Target, a serine acetyltransferase from Flavobacteriales (possibly one domain of it): MLLLHRIAHFLYKKNIPFFPKLMEALIFLIFNSRIPSDVSIGKGSKFAYQGLSTLLVKGTVIGENCIIGMRATTGRKFPYKNVPRIGDKVWIGVNSVIIGPVIIEDNVIIAPNSVVNKSVPEYKIVGGNPAKIIGDVRNLDYDVFSNPKYKEGFSKYLN

Starting binder, a 90-residue minibinder: QEEEDEDEELAILEELKQALKKVFKAAGDVNLKRVAKVFKYFLKIFFKENGNDEEEEEEYIEALENAENVDELIDIFFDVIIDFYEKRKQ

Folding the sequences together gives this model.
Amino acid sequence: MLLLHRIAHFLYKKNIPFFPKLMEALIFLIFNSRIPSDVSIGKGSKFAYQGLSTLLVKGTVIGENCIIGMRATTGRKFPYKNVPRIGDKVWIGVNSVIIGPVIIEDNVIIAPNSVVNKSVPEYKIVGGNPAKIIGDVRNLDYDVFSNPKYKEGFSKYLN
Amino acid sequence: QEEEDEDEELAILEELKQALKKVFKAAGDVNLKRVAKVFKYFLKIFFKENGNDEEEEEEYIEALENAENVDELIDIFFDVIIDFYEKRKQ
Repeated sequence: MLLLHRIAHFLYKKNIPFFPKLMEALIFLIFNSRIPSDVSIGKGSKFAYQGLSTLLVKGTVIGENCIIGMRATTGRKFPYKNVPRIGDKVWIGVNSVIIGPVIIEDNVIIAPNSVVNKSVPEYKIVGGNPAKIIGDVRNLDYDVFSNPKYKEGFSKYLN
Repeated sequence: QEEEDEDEELAILEELKQALKKVFKAAGDVNLKRVAKVFKYFLKIFFKENGNDEEEEEEYIEALENAENVDELIDIFFDVIIDFYEKRKQ
């Protein structure tokens, strides 16, 4: 999924018509996901489980070295026009919803099945519906970011 | 000017063609008929915007419908578009 989206985003920024919409249609067909071509996803970020059933609202910004769980959703909260802006080194848990004009700061963990409707400060772990601060990444008894699958992508974020 | 833009477009088209083949190979089983429907839809838009020979368009649509795998769909779709841009250089 990410390769198709990066192609779509590149063509979108070059103002090349036709092909960004084709890429969006193929992403929807293959991965059952809606990722508008204008969505910015920083270097080193990854979709877990191929990003199956992921929905990102137009204008979403995701920083560098993030992990985006499958079934993740960003959305607009009526009547606000601004959409979520997500920083660097953020882990978005499976099936989580981030809505409204919120800023998710760097080094945040959003637990699975969370509904985030407020901005989240750096290093916080949030969970629930509505999501609340439930911890701090710096206080974990284990290094979540040292998982071999994410070793280079995640463990760097704690330094 | 326009020739430079068309040469850049041809290079982008070839890179995109190869990238799509790589993506579909990694994706595994996909619904061939649904993929063909997407390519037919966008090919019709392409002909509408760039002028068309109705007989030629019908031939390409039939080829997409009869393709046996996704690589054939990709080849047919991009060959039409690449041929269009190559003819504009002449």

Serine acetyltransferase makes the activated form of serine that bacteria turn into cysteine. The site lies near the start of the target chain, mostly on helices, where Leu3, Leu4, Ile7, Leu11, Phe19, Leu22, Met23, Ala25, Leu26, Leu29, Ile30 and Phe31 form a largely greasy surface. Phe18 and Gln50 join it from loops.

The starting binder meets this surface with three helices. Helix 1 brings Leu13, Leu16, Leu20, Val23 and Phe24; helix 2 brings Arg34, Val35, Phe39, Phe42, Ile45 and Phe46; helix 4 adds Phe77, Phe78 and Ile81. Every structure here is a model, and every binding outcome is an estimate computed from predicted interfaces, with nothing measured in the lab.

Each design below changes the best design so far, which at first is the starting binder.

## Design 1: Leu13 and Phe78

What happens when Leu13 to Ile, on helix 1, is combined with Phe78 to Lys, on helix 4? Predicted binding is far weaker, so the starting binder stays the best design so far. Before the change, both side chains rest against the target's Phe19. Afterward, the model finds no placement it can trust for either one. Lysine's positive charge is probably a poor match for a greasy phenylalanine, but the two mutations arrive together, so the loss can't be pinned on either.

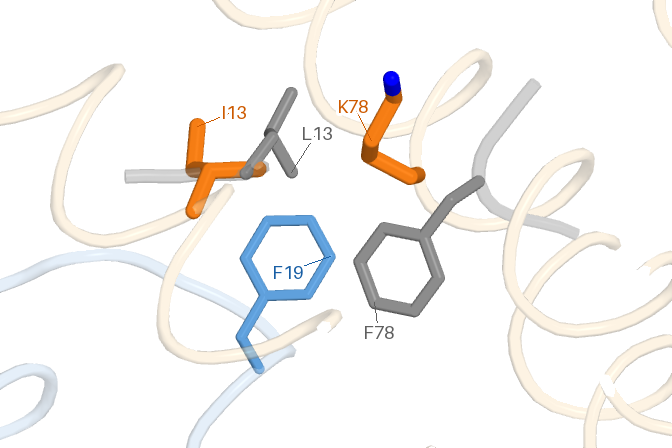
Leu13 to Ile and Phe78 to Lys near the target's Phe19, with the old side chains in gray, the new ones in orange and the target in blue. Dashes in these pictures mark polar contacts in a single prediction; the description keeps to bonds found in a majority of the models.

## Design 2: Val38 to a larger ring

Val38 sits on helix 2. Does Val38 to Phe, a bigger and greasier side chain, help? Predicted binding is about the same, and the mutation is not carried forward. Valine only grazes the target's Leu22, Ala25, Leu26 and Leu29, while phenylalanine presses firmly against all four. In the same model, though, the binder's Val35 loses its contact with Leu29 and its Phe42 loses Lys21. Those losses may offset the gain, which would explain why more contact at one position brings no overall benefit.

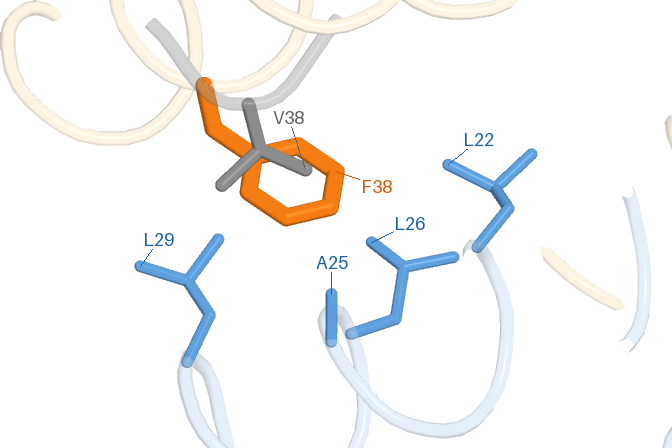
Val38 to Phe beside the target's Leu22, Ala25, Leu26 and Leu29.

## Design 3: Phe46 and Phe78

What if two aromatic side chains are cut back at once, with Phe46 to Gly on helix 2 and Phe78 to Ala on helix 4? Predicted binding is far weaker, and the starting binder remains the reference. Phe46 had covered the target's Phe18, and Phe78 had covered Phe19. The new model is too uncertain to show what replaces those contacts. A likely reason for the drop is the loss of greasy surface, since glycine has no side chain and alanine has only a small one. How much each mutation contributes is unknown.

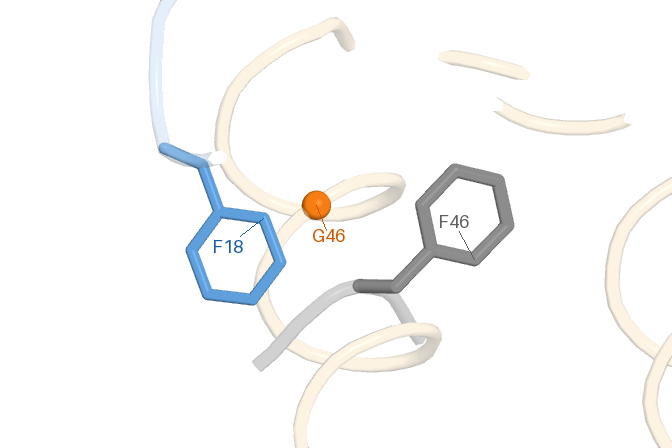
Phe46 to Gly beside the target's Phe18.

## Design 4: Leu20 to a bulky aromatic

Leu20 is on helix 1, facing the target. Can the interface accommodate Leu20 to Trp? Predicted binding is far weaker, and the mutation is dropped. Leucine had nestled against the target's Met23 and Leu26, whereas the tryptophan has no reliable position in the model. As this is a single mutation, the loss belongs to it. Tryptophan is greasy too, so size is the likelier problem: it is much larger than leucine.

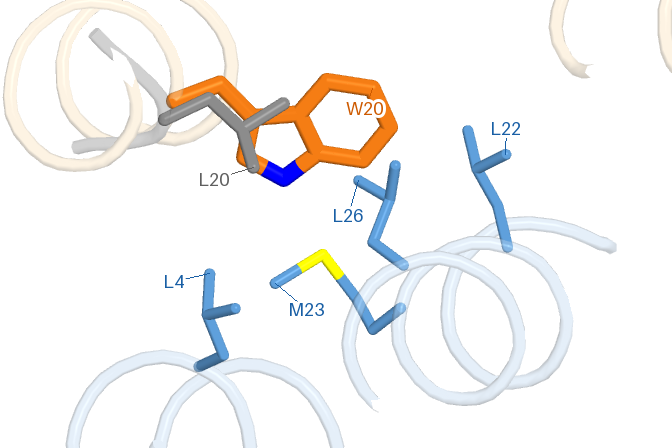
Leu20 to Trp near the target's Leu4, Leu22, Met23 and Leu26.

## Design 5: Arg34 to an aromatic

Near the start of helix 2 sits Arg34, long and positively charged. Is Arg34 to Tyr a good trade against a greasy target? Predicted binding is weaker, so arginine stays. It had lain along the target's Leu29, and the model can't place the tyrosine with confidence. Arginine's long chain has a greasy stretch that may suit leucine, but the contacts alone don't show why an aromatic ring should do worse.

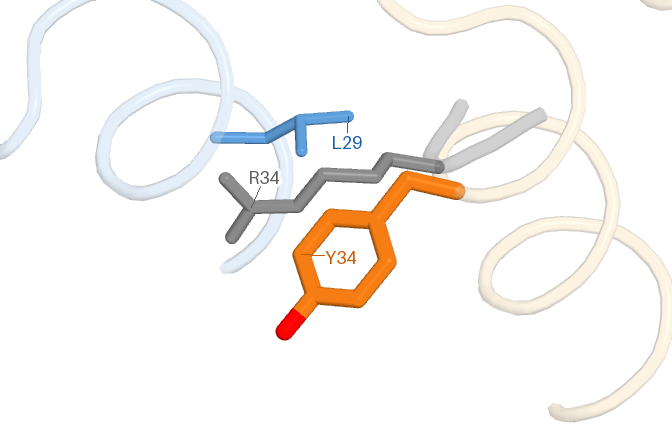
Arg34 to Tyr beside the target's Leu29.

## Design 6: Leu20 to a small polar residue

What does Leu20 to Thr do, swapping a greasy side chain for a smaller, partly polar one? Predicted binding is about the same, and the mutation is not kept. The leucine's firm contacts with the target's Met23 and Leu26 fade to a light touch. Elsewhere, the binder's Ile81 gains a contact with Phe18, which may compensate. This position seems to tolerate a smaller side chain, even at the cost of some contact.

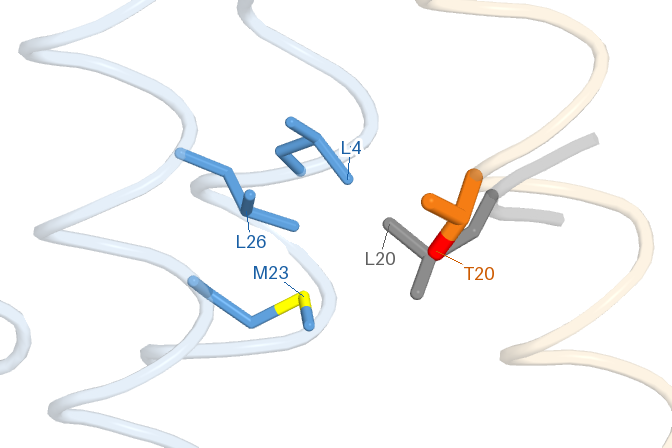
Leu20 to Thr near the target's Leu4, Met23 and Leu26.

## Design 7: Four positions on helices 1 and 2

How does the binder fare with Ile12 to Phe, Phe24 to Asp, Arg34 to Tyr and Phe46 to His all at once? Predicted binding is far weaker, and none of the four is carried forward. Ile12 had only skimmed the target's Leu11 and Ile16, but Phe24 had sat against Ile30, Arg34 against Leu29 and Phe46 against Phe18. None of the replacements gets a dependable position. Aspartate's negative charge probably sits badly in greasy surroundings. Arg34 to Tyr weakens predicted binding by itself, but the shares of the other three can't be separated.

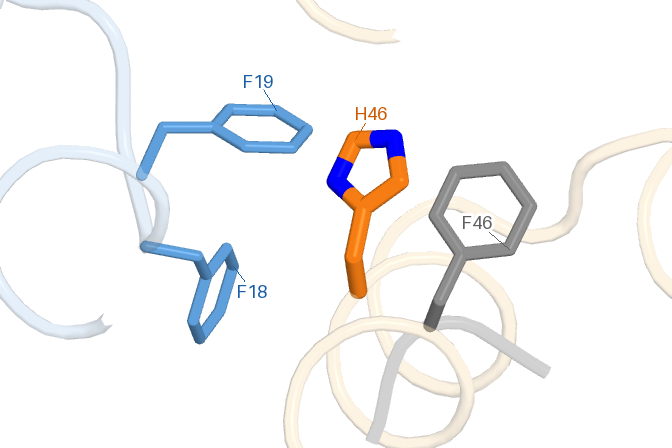
Phe46 to His near the target's Phe18 and Phe19.

## Design 8: Four conservative changes

Are gentler swaps easier to absorb? This design combines Leu16 to Val, Phe24 to Leu, Phe42 to Tyr and Ile81 to Leu. Predicted binding is weaker, and the starting binder is still the best design so far. Leu16 had touched the target's Ile7, Phe19 and Met23; Phe24 had touched Ile30; Phe42 had covered Phe18, Lys21, Leu22 and Ala25; and Ile81 had met Phe19. With all four changed, the model can't settle the new side chains. The replacements are mostly greasy, so loss of greasiness is not an obvious cause, and nothing here singles out one mutation.

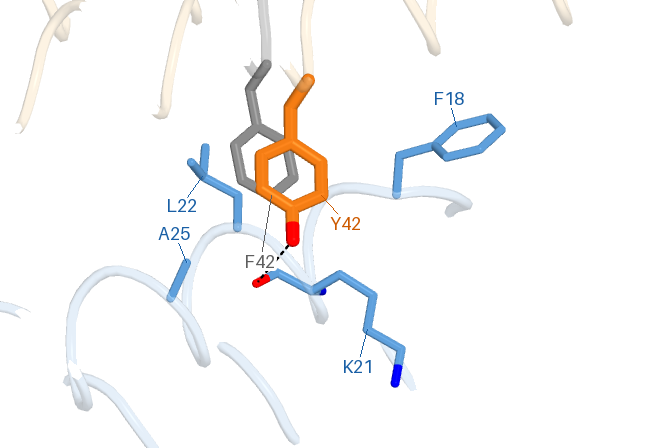
Phe42 to Tyr beside the target's Phe18, Lys21, Leu22 and Ala25.

## Design 9: Leucines and an asparagine

What if leucine replaces three residues, with Phe24 to Leu, Ala27 to Leu and Phe78 to Leu, while Arg34 becomes Asn? Predicted binding is far weaker, and the set is dropped. Originally, Phe24 meets the target's Ile30, Ala27 in the loop after helix 1 lightly brushes that same residue, Arg34 lies on Leu29 and Phe78 on Phe19. The model offers no firm view of the new contacts. Two aromatic rings and a long charged side chain disappear together, so the cause stays open.

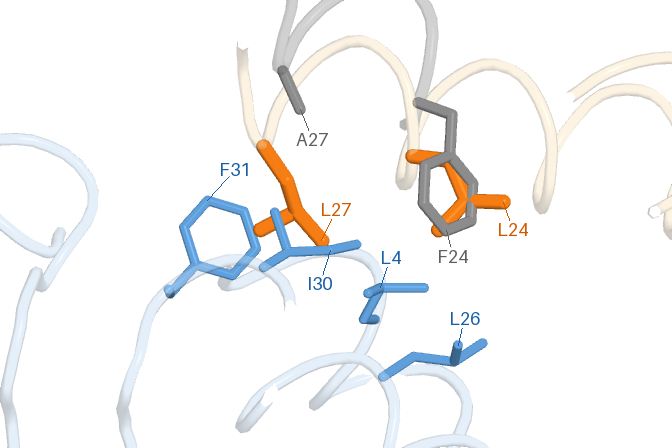
Phe24 to Leu and Ala27 to Leu, laid onto the earlier design's pose, near the target's Leu4, Leu26, Ile30 and Phe31.

## Design 10: Phe78 and Ile81

Can helix 4 take more polar side chains, with Phe78 to Tyr and Ile81 to Asn? Predicted binding is far weaker, so both original residues stay. Each had rested on the target's Phe19, and neither replacement can be placed with confidence. Asparagine is polar where isoleucine is greasy, which likely suits Phe19 less well. Tyrosine keeps the ring but adds a hydroxyl, and its own effect is hidden by the pairing.

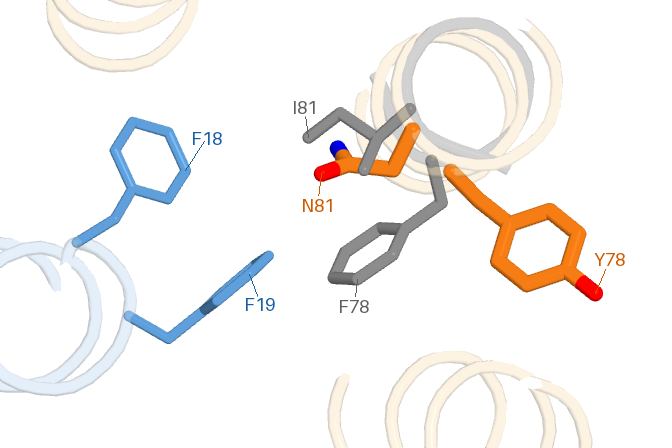
Phe78 to Tyr and Ile81 to Asn, laid onto the earlier design's pose, near the target's Phe18 and Phe19.

## Design 11: Val38 to the largest side chain

Val38 to Phe left predicted binding about level. What about Val38 to Trp, which is larger still? Predicted binding is far weaker, and valine stays. It had made only light contact with the target's Leu22, Ala25, Leu26 and Leu29, and the tryptophan finds no trustworthy position among them. Since phenylalanine was tolerated here, the extra bulk of tryptophan is the probable difficulty.

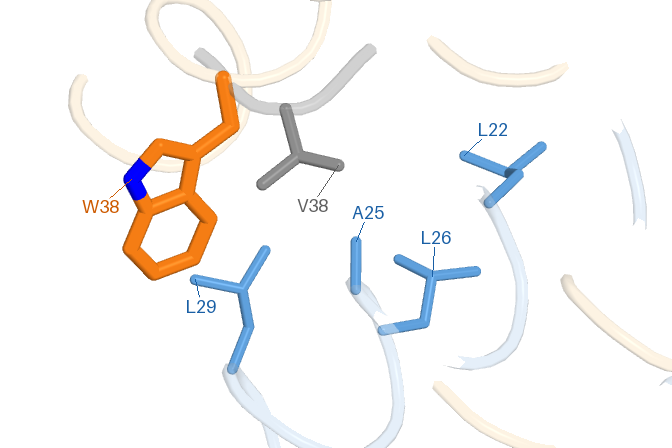
Val38 to Trp beside the target's Leu22, Ala25, Leu26 and Leu29.

## Design 12: Phe46 on its own

How much does the ring at position 46 matter when nothing else changes? Phe46 to Ala tests it. Predicted binding is weaker, so phenylalanine is retained. Its ring had covered the target's Phe18, and the model gives no clear contact for the alanine. Alanine is too small to offer the same greasy surface, which is the likely reason for the loss.

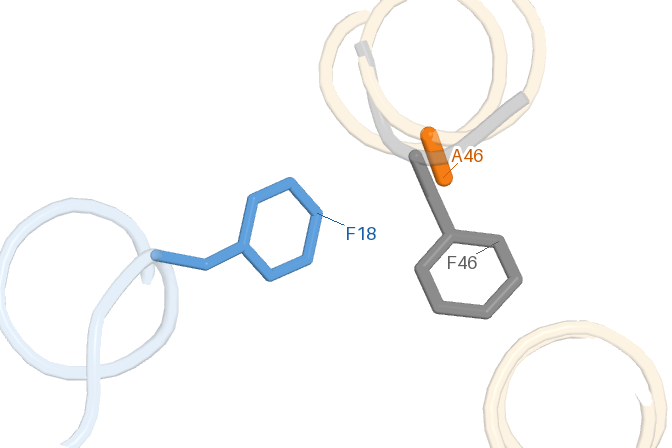
Phe46 to Ala beside the target's Phe18.

## Design 13: Leu16 and Ala27

What do Leu16 to Ile, on helix 1, and Ala27 to Asn, in the loop that follows, do together? Predicted binding is far stronger, and this becomes the best design so far, so both mutations are carried forward. Ile16 keeps the target's Ile7 and Phe19 but gives up Met23. Asn27 now sits firmly on Ile30 and Phe31, where alanine had barely reached Ile30. Nearby, the binder's Val30 gains Leu29 and Ile30. The added contacts cluster around the loop, perhaps because asparagine is larger than alanine, but the two mutations were not tested apart.

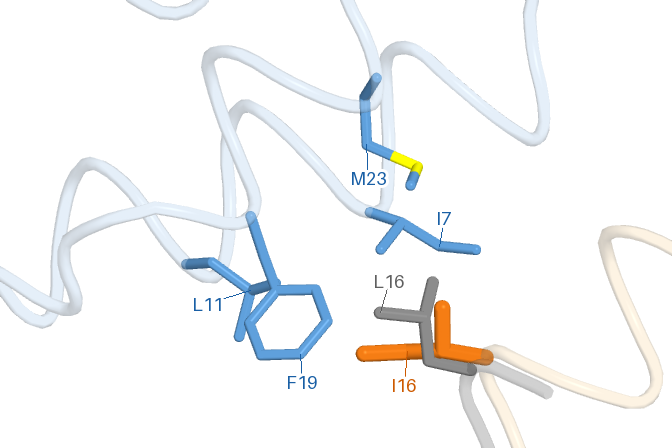
Leu16 to Ile near the target's Ile7, Leu11, Phe19 and Met23.

## Design 14: Val38 and Phe77

With those mutations in place, how does the binder respond to Val38 to Leu on helix 2 plus Phe77 to His on helix 4? Predicted binding is far weaker, and the previous design stands. Val38 had made slight contact with the target's Leu22, Ala25, Leu26 and Leu29, while Phe77 had been set against Phe18 and Leu22. Neither new side chain has a dependable pose. Histidine is more polar than phenylalanine, which may suit this greasy patch less, but the leucine could also contribute.

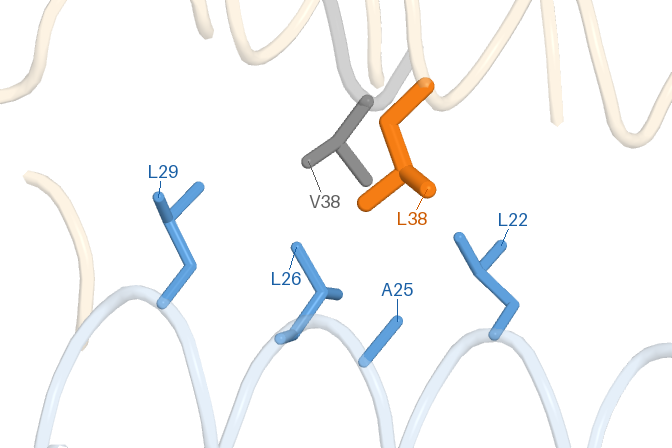
Val38 to Leu near the target's Leu22, Ala25, Leu26 and Leu29.

## Design 15: Leu20 to a smaller greasy residue

Is Leu20 to Val, slightly smaller but still greasy, a useful change? Predicted binding is stronger, and valine is carried forward in the new best design. Val20 keeps the target's Leu26 and lets go of Met23. Meanwhile, the binder's Phe24 and Phe39 both gain Leu26, although Phe78 loses Phe19. The smaller side chain may let its neighbors close in on Leu26. That also fits the earlier results here, where threonine was tolerated and bulky tryptophan was not.

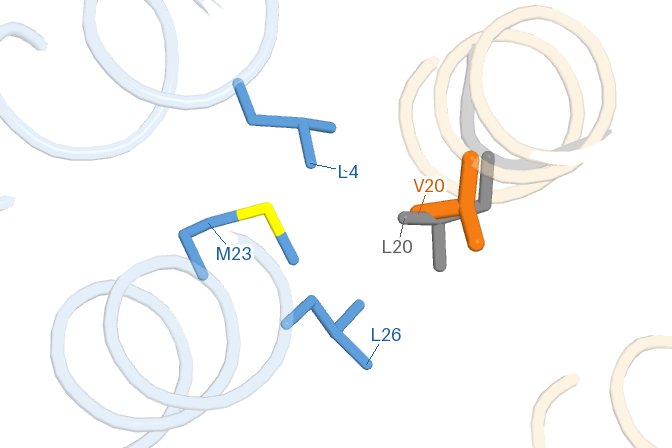
Leu20 to Val near the target's Leu4, Met23 and Leu26.

## Design 16: Three outlying positions and Phe42

What comes of Gln1 to Ser, Glu15 to Gly, Ala26 to Glu and Phe42 to Gln together? Predicted binding is stronger, and all four mutations are carried forward. The first three positions have no steady contact with the target before or after. Gln42 keeps the target's Phe18 and Leu22 but drops Lys21 and Ala25. Elsewhere, the binder's Ile16 picks up Met23 and Phe24 picks up Leu29, while Ile81 loses Phe18. Swapping a greasy ring for a polar side chain is not an obvious gain, and the contacts don't reveal which mutation is responsible.

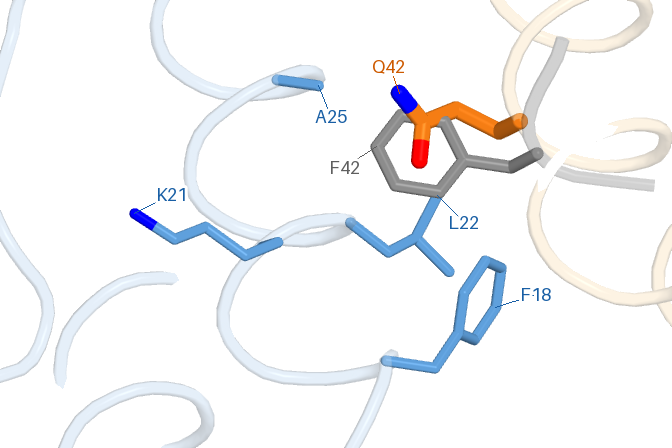
Phe42 to Gln beside the target's Phe18, Lys21, Leu22 and Ala25.

## Design 17: Asp7 and Val38

Could Asp7 to Leu, early in helix 1, work alongside Val38 to Phe in the improved binder? Predicted binding is far weaker, and neither mutation is kept. Asp7 had no steady target contact, while Val38 had by now settled on the target's Leu29. The model can't position either replacement reliably. Val38 to Phe was roughly neutral in the starting binder, so either Asp7 to Leu does the harm or phenylalanine fits the changed surroundings less well. The contacts don't decide between them.

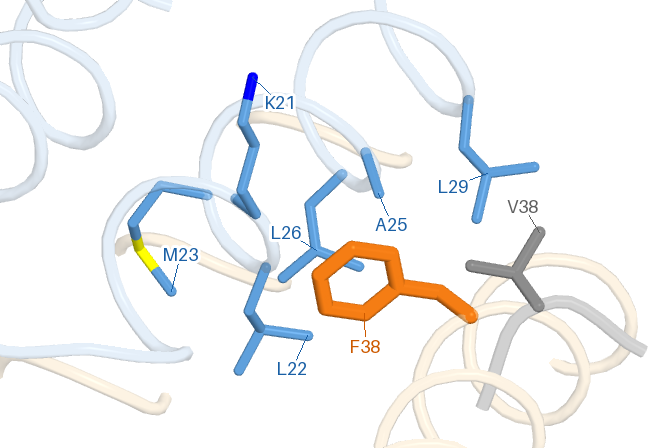
Val38 to Phe, laid onto the earlier design's pose, near the target's Lys21, Leu22, Met23, Ala25, Leu26 and Leu29.

## The best design overall

The best design overall is the one from Design 16, with predicted binding far stronger than the starting binder's. It carries Gln1 to Ser, Glu15 to Gly, Leu16 to Ile, Leu20 to Val, Ala26 to Glu, Ala27 to Asn and Phe42 to Gln.

Final binder: SEEEDEDEELAILEGIKQAVKKVFKENGDVNLKRVAKVFKYQLKIFFKENGNDEEEEEEYIEALENAENVDELIDIFFDVIIDFYEKRKQ

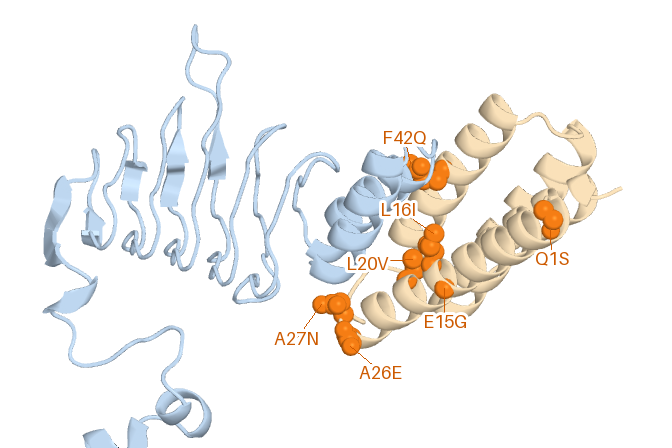
The whole final complex, with the target in pale blue, the binder in pale orange and the side chains that differ from the start as orange spheres.

## What this target wants from a binder

The predictions favor a greasy helix 1 of modest bulk. Ile16 meets the target's Ile7 and Met23, Val20 meets Leu26, Val23 meets Leu4 and Phe31, and Phe24 spans Leu26, Leu29 and Ile30. At position 20, valine does best, threonine roughly matches leucine, and tryptophan is clearly disfavored. Phe24 looks worth keeping, although its replacements were only tried in groups.

In the loop, Asn27 and Val30 cover the target's Leu29, Ile30 and Phe31. Asparagine at 27 arrived with Ile16, so the two share the credit.

On helix 2, the predictions favor arginine at 34 over tyrosine, and phenylalanine at 46, against the target's Phe18, over alanine. Valine is the safest choice at 38: phenylalanine brought no gain, and tryptophan cost a great deal. Glutamine is acceptable at 42 within its group of mutations, so that position doesn't demand a greasy ring.

On helix 4, Phe77 still covers the target's Phe18 and Leu22. Every design that changed Phe78 lost predicted binding, but always alongside other mutations, and the final binder no longer shows its contact with Phe19. Keeping it is cautious rather than proven.

The habits to avoid are forcing tryptophan into helix positions facing the target, trimming Phe46, and assuming that more contact at one position means stronger predicted binding overall.